The surface this nanobody covers on its target, a GIY-YIG domain-containing protein from Pseudonocardiaceae, is a largely hydrophobic patch where a helix meets several strands, with polar and charged residues around the rim. Every structure and binding effect described here comes from a model, and experiments might show otherwise.

Target sequence: MSVYAYLVCDKNKRFMYLGKPVRDEDDSINRFSAGPGSNSANVELTKSLWKFLADNADGTFRVVYDHGREFDMITENYVEIGNDAIGAIDFPDYIRDWHG

Starting nanobody: QVQLVESGGGSVQAGGSLRLSCAASGTTSNFMLMGWFRQAPGKEREGVAALFVSSGTTYYADSVKGRFTVSLDNAKNTVYLQMNSLKPEDTALYYCAAFVLHEISEDGTLLILYWGQGTQVTVSA

Numbering runs sequentially along each chain, not by an antibody scheme. Initially, the binder's CDR1, CDR2 and nearby framework surround target W50 on the helix, while CDR3 lies across target I29, F32, L53, F61 and V63. Every substitution is in the binder, and each mutant is built on and compared with the running best.

## Mutant 1: F52Y

In CDR2, F52 rests against target helix residues T46 and L49. With tyrosine here, the nanobody is predicted to bind far more tightly, and this becomes the running best. Y52 hydrogen-bonds to the backbone of target F32, while binder T57 gains contact with target N42 and V43. The added hydroxyl probably helps by giving the ring a polar anchor.

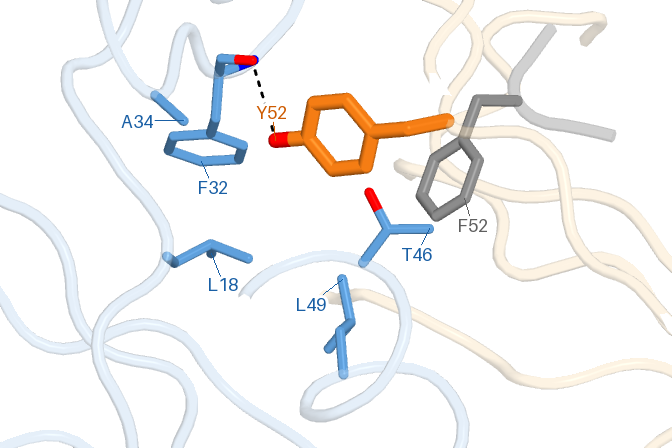
F52Y near target F32, T46 and L49, with the old side chain gray, the new one orange and target residues blue. These views use one predicted model apiece and draw its polar contacts as dashes; some don't hold up in repeat predictions, and the text doesn't count them.

## Mutant 2: F99P, T109S, L113I

In CDR3, F99 touches target L7, L53 and F61, T109 touches target I29 and V63, and L113 touches target L53 and F61. Together the substitutions are predicted to impair binding and are dropped. P99 meets target W50 and L53 instead, S109 keeps only a backbone hydrogen bond with V63, and I113 retains its partners. Thinner hydrophobic packing may be responsible, but no single substitution can be blamed.

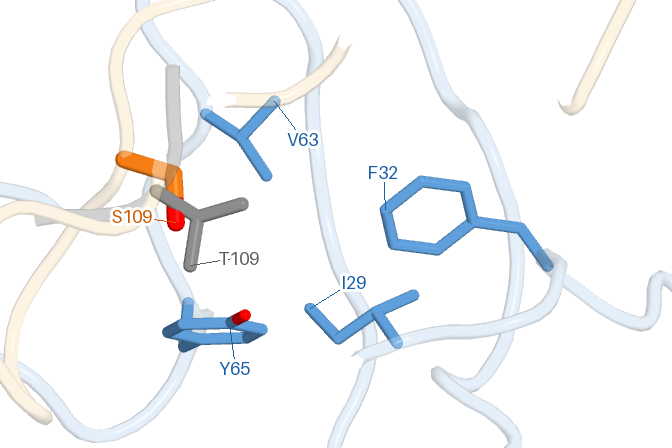
T109S with target I29, F32, V63 and Y65.

## Mutant 3: T57K

T57 of CDR2 now sits against target N42 and V43. Lysine is predicted to destabilize the complex severely. K57 only grazes N42, and binder L33 loses contact with target W50. A long, charged chain seems a poor replacement for compact threonine against this helix.

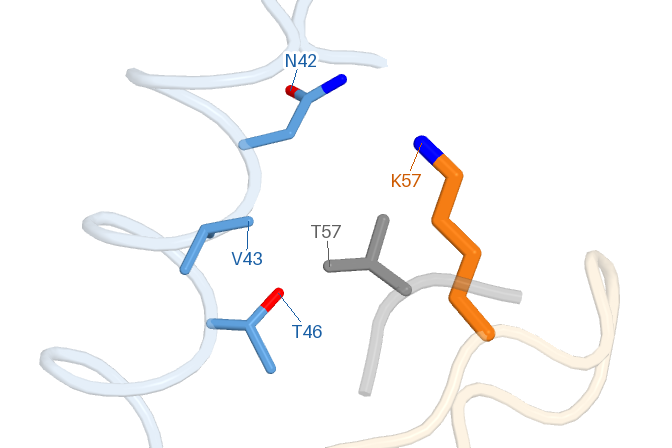
T57K with target N42, V43 and T46.

## Mutant 4: F99W

This substitution enlarges the CDR3 ring that contacts target L7, L53 and F61. Predicted binding is sharply reduced. W99 lies against target W50 and L53, while binder L111 loses target V63 and binder L113 loses target L53. The indole is probably too bulky, disturbing its neighbors as it finds room.

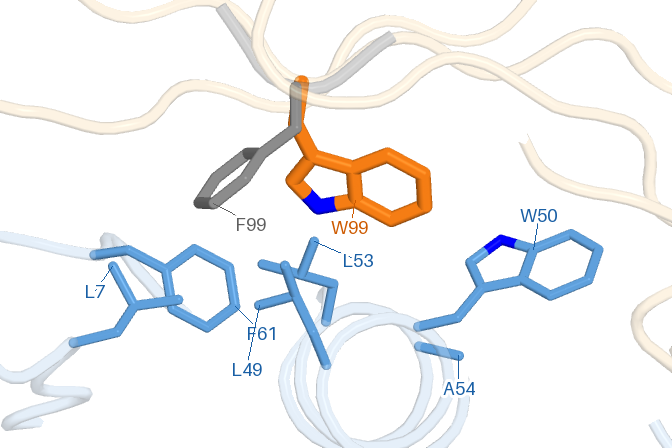
F99W among target L7, L49, W50, L53 and F61.

## Mutant 5: L101R

L101 in CDR3 covers target I29 and F32. The arginine mutant is predicted to bind much worse. R101 contacts target I29 and N30 and hydrogen-bonds to their backbone, but leaves F32. The new bonds apparently cannot repay the loss of hydrophobic cover.

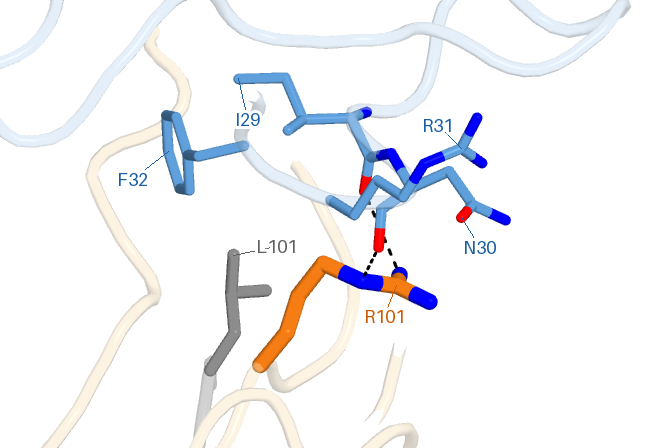
L101R with target I29, N30, R31 and F32.

## Mutant 6: L33R

In CDR1, L33 nestles against target L49 and W50. Arginine here is predicted to impair binding greatly. The model cannot place this mutant reliably, so its contacts are unknown. Forcing a charge against the helix's nonpolar face is a plausible cause.

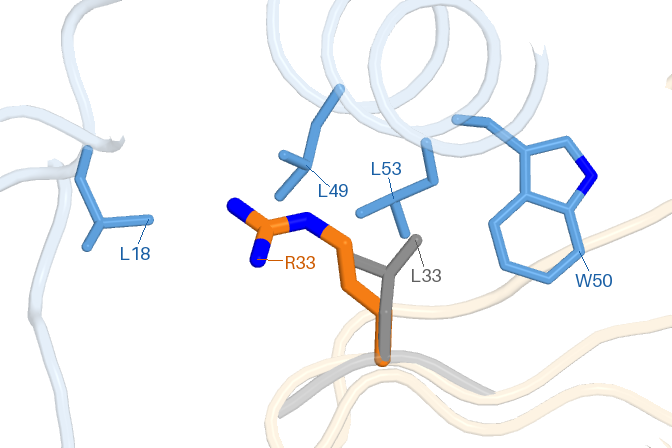
L33R laid onto the earlier design's pose, near target L49, W50 and L53.

## Mutant 7: F99D

Aspartate replaces the CDR3 phenylalanine beside target L7, L53 and F61. The nanobody is predicted to bind far more weakly, and again no trustworthy arrangement emerges. A short carboxylate would probably leave space unfilled and pay heavily for losing its water in this oily site.

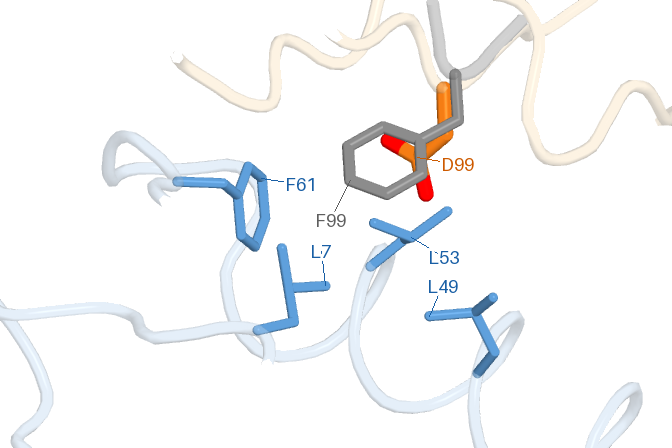
F99D laid onto the earlier design's pose, near target L7, L53 and F61.

## Mutant 8: T109V

T109 in CDR3 leans on target I29 and V63. Valine, which swaps its hydroxyl for a methyl, is predicted to stabilize the complex and joins the running best. V109 keeps both partners and adds target F32, and binder D107 forms a salt bridge with target R23. The same branched shape, now wholly nonpolar, likely suits these hydrophobic neighbors better.

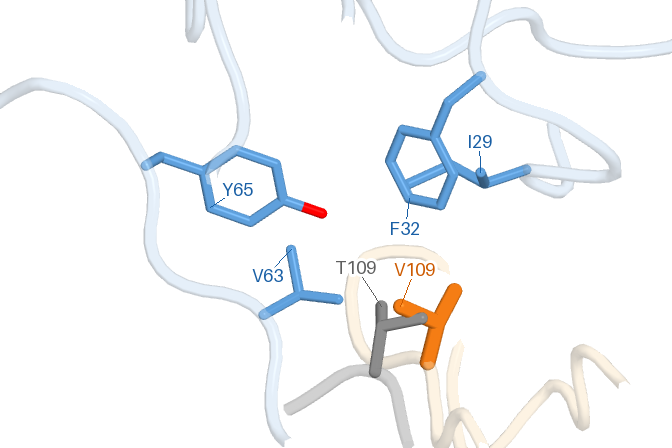
T109V with target I29, F32, V63 and Y65.

## Mutant 9: F99L, E106P, L111M

All three positions are in CDR3. F99 contacts target L7, L53 and F61, and L111 contacts target V63. E106 makes a backbone hydrogen bond to target R23 but sits near the like charge of target D27. Predicted binding is improved, and all three substitutions are carried forward.

L99 touches target L49, L53 and F61. M111 reaches target L7, F32 and V63 and pairs its backbone with F61, while P106 has no lasting contact. Binder E103 gains a salt bridge to target R23, though binder Y52 loses its hydrogen bond to target F32. Better sharing of the hydrophobic space and relief of charge repulsion may both contribute, but their effects cannot be separated.

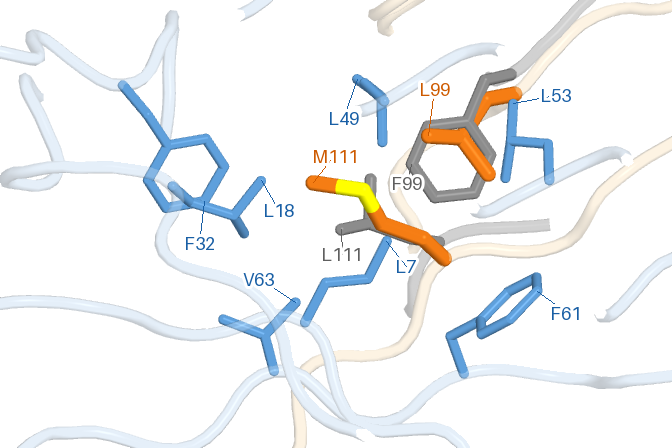
L111M and F99L among target L7, F32, L49, L53, F61 and V63.

## Mutant 10: L110Y

L110 of CDR3 lies against target R62. With tyrosine, predicted binding is essentially unchanged, so leucine stays. Y110 merely brushes target residues T60 through V63, suggesting that this position has room for a ring but no pocket to reward it.

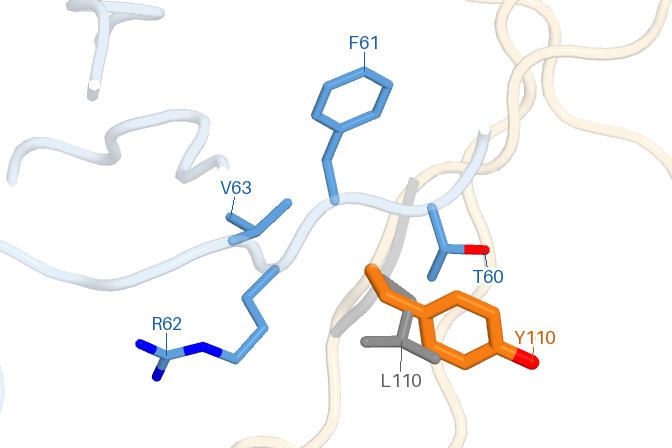
L110Y beside target T60, F61, R62 and V63.

## Mutant 11: L110E

The same leucine next to target R62 becomes an acid. This is predicted to impair binding. E110 makes only glancing contact with target F61 and R62 and forms no salt bridge, while binder L99 and V109 lose target F61 and I29, respectively. Since tyrosine is tolerated, the unpaired charge is the likelier problem: a nearby opposite charge does not guarantee pairing.

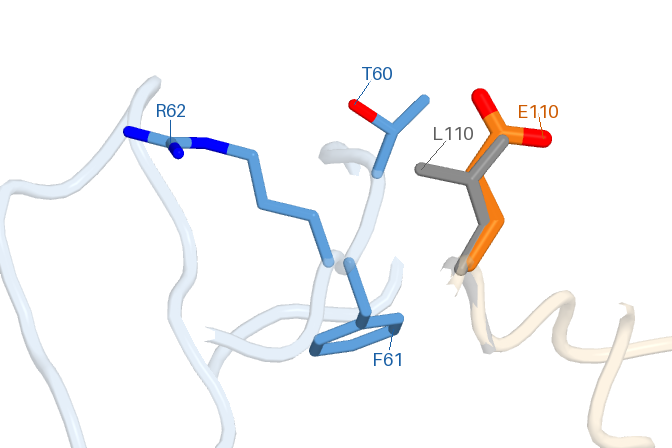
L110E beside target T60, F61 and R62.

## Mutant 12: G35S, S54R, L99I

G35 in CDR1 skims target W50, S54 in CDR2 contacts target R31, and L99 in CDR3 contacts target L49, L53 and F61. The combination is predicted to destabilize the complex greatly. S35 hydrogen-bonds to W50 and R54 forms a salt bridge with target D24, but the binder shifts position. I99 keeps only L53, and binder L33 loses target L49 and W50. Lost central packing probably outweighs the polar gains, though which substitution drives the shift is unclear.

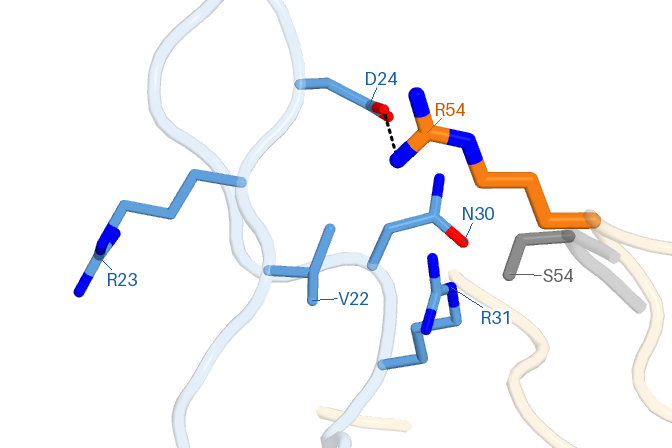
S54R near target R23, D24, N30 and R31, with the old binder laid onto the new pose.

## Mutant 13: S54G, S55T, I104L

S54 in CDR2 touches target R31, whereas neighboring S55 and CDR3's I104 have no persistent partners. The mutant is predicted to bind about as well and is not kept. G54 only just reaches R31, and T55 and L104 remain unengaged, so these positions seem peripheral. Binder Y52 regains its hydrogen bond to target F32 without a net benefit.

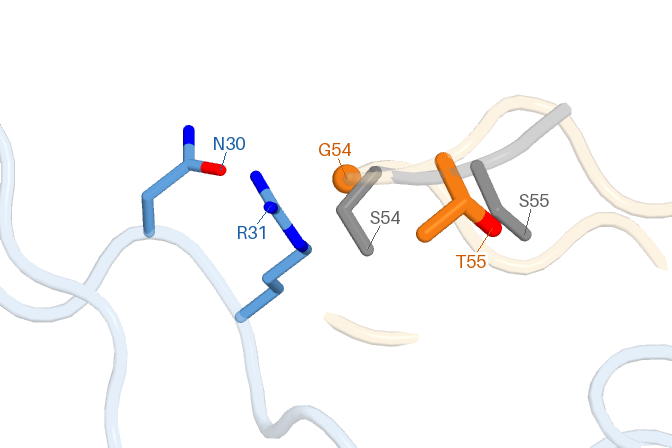
S54G and S55T near target N30 and R31.

## Mutant 14: L101R

Arginine again replaces the leucine over target I29 and F32, now in the revised CDR3. The nanobody is predicted to bind more weakly, though the penalty is smaller than before. R101 again trades F32 for backbone hydrogen bonds to target I29 and N30. Binder N30 loses its own bonds to those residues, and binder E103 loses its salt bridge to target R23. The repeated result supports a need for nonpolar contact here.

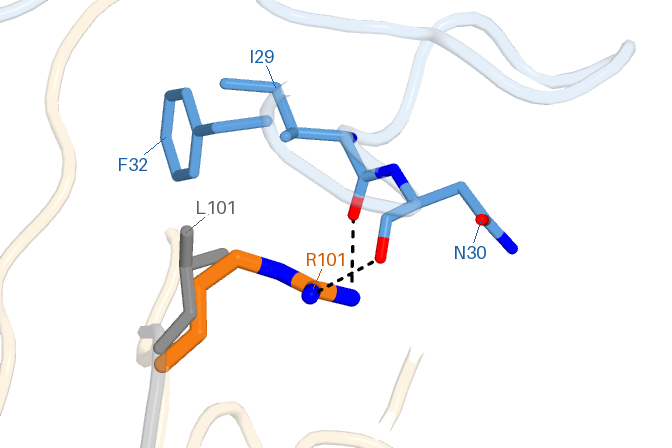
L101R with target I29, N30 and F32.

## Mutant 15: S54G

This time the CDR2 serine against target R31 is changed alone. Predicted binding stays about level, and serine remains. G54 makes faint contact with target N30 and R31, and the hydrogen bond from binder Y52 to target F32 returns as Y52 loses target L49. The serine side chain appears to contribute little.

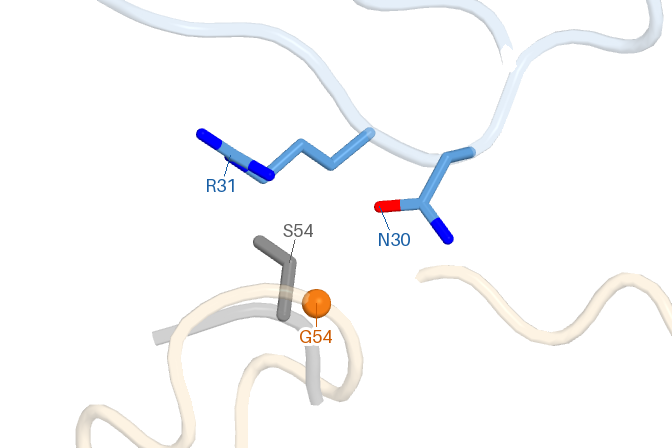
S54G near target N30 and R31.

## Mutant 16: M111W

M111 in CDR3 fits among target L7, F32 and V63, its backbone bonded to target F61. Tryptophan is predicted to bind much worse. W111 preserves all this and adds target L18, yet binder N30 loses its hydrogen bonds to target I29 and N30, and binder D62 loses one to target H99. The local contacts do not explain the drop; the rigid ring may strain the wider fit.

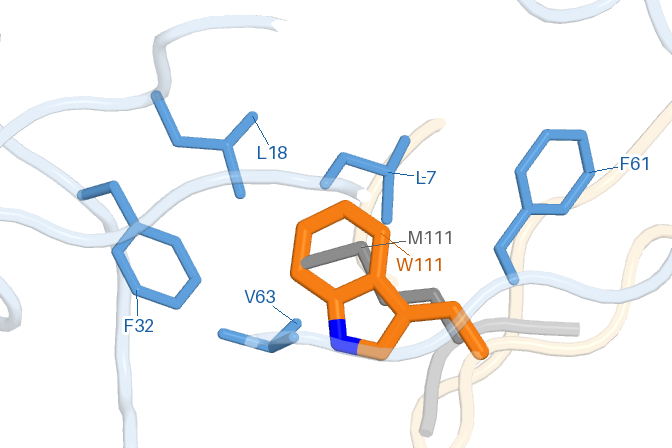
M111W among target L7, L18, F32, F61 and V63.

## Mutant 17: F31I

Binder F31 in CDR1 makes no consistent contact with the target. Isoleucine leaves predicted binding much the same and is not adopted. I31 is equally unengaged, which probably explains the indifference: lying in a CDR does not make a residue part of the interface.

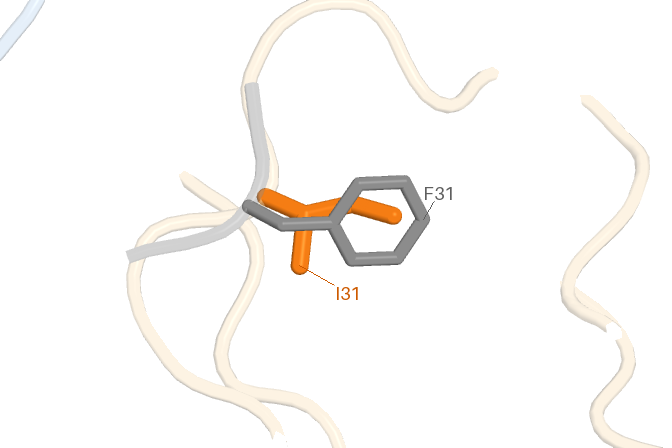
F31I, with no target residue close enough to be drawn.

## Mutant 18: I112K

I112 in CDR3 has only slight contact with target T60. With lysine, predicted binding is about unchanged, and the running best stands. K112 lightly brushes target G59 and T60. Unlike its neighbor M111, it probably faces solvent, where a charge costs little.

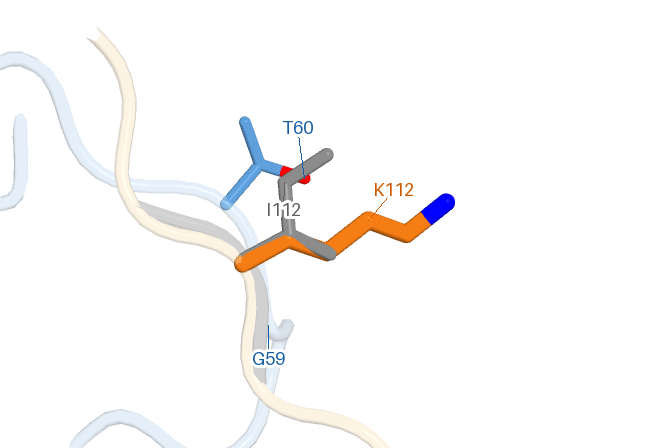
I112K near target G59 and T60.

## The resulting design

The best design overall is mutant 9, carrying F52Y, F99L, E106P, T109V and L111M. It is predicted to bind far better than the starting nanobody, and the model is confident in its interface.

Final sequence: QVQLVESGGGSVQAGGSLRLSCAASGTTSNFMLMGWFRQAPGKEREGVAALYVSSGTTYYADSVKGRFTVSLDNAKNTVYLQMNSLKPEDTALYYCAALVLHEISPDGVLMILYWGQGTQVTVSA

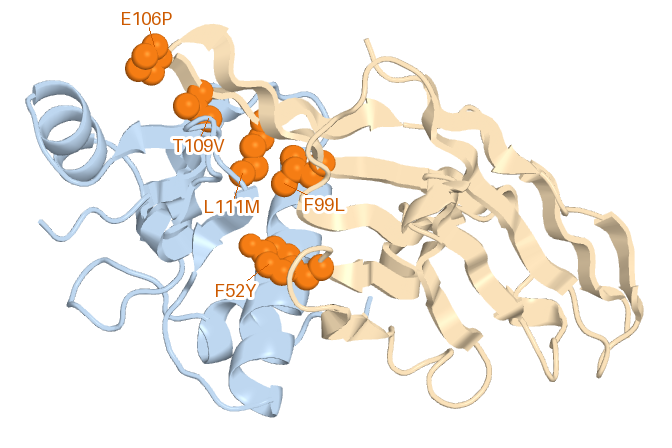
The whole final complex, with the target pale blue, the binder pale orange and side chains that differ from the start as orange spheres.

## What this target wants

The predictions favor close hydrophobic packing across the center. On the helix side, binder L33, F37 and A50 surround target W50, and compact T57 meets target N42 and V43. Tyrosine is strongly preferred to phenylalanine at binder position 52, beside target T46 and L49, although its hydrogen bond comes and goes.

In CDR3, the models favor medium-sized nonpolar side chains: L99 against target L49, L53 and F61, L101 and V109 over target I29 and F32, and M111 among target L7, F32 and V63. The evidence for L99 and M111 comes as a package with P106. Backbone pairing with target F61 and V63 and the salt bridge from binder E103 to target R23 complete this side. Binder positions 31, 55, 104 and 112 tolerate the changes tried, as do glycine at 54 and tyrosine at 110.

The predictions argue against arginine at binder positions 33 and 101, lysine at 57, acids at 99 and 110, and tryptophan at 99 and 111. They favor keeping the hydrophobic center snug over adding bulk or new polar bonds at its expense.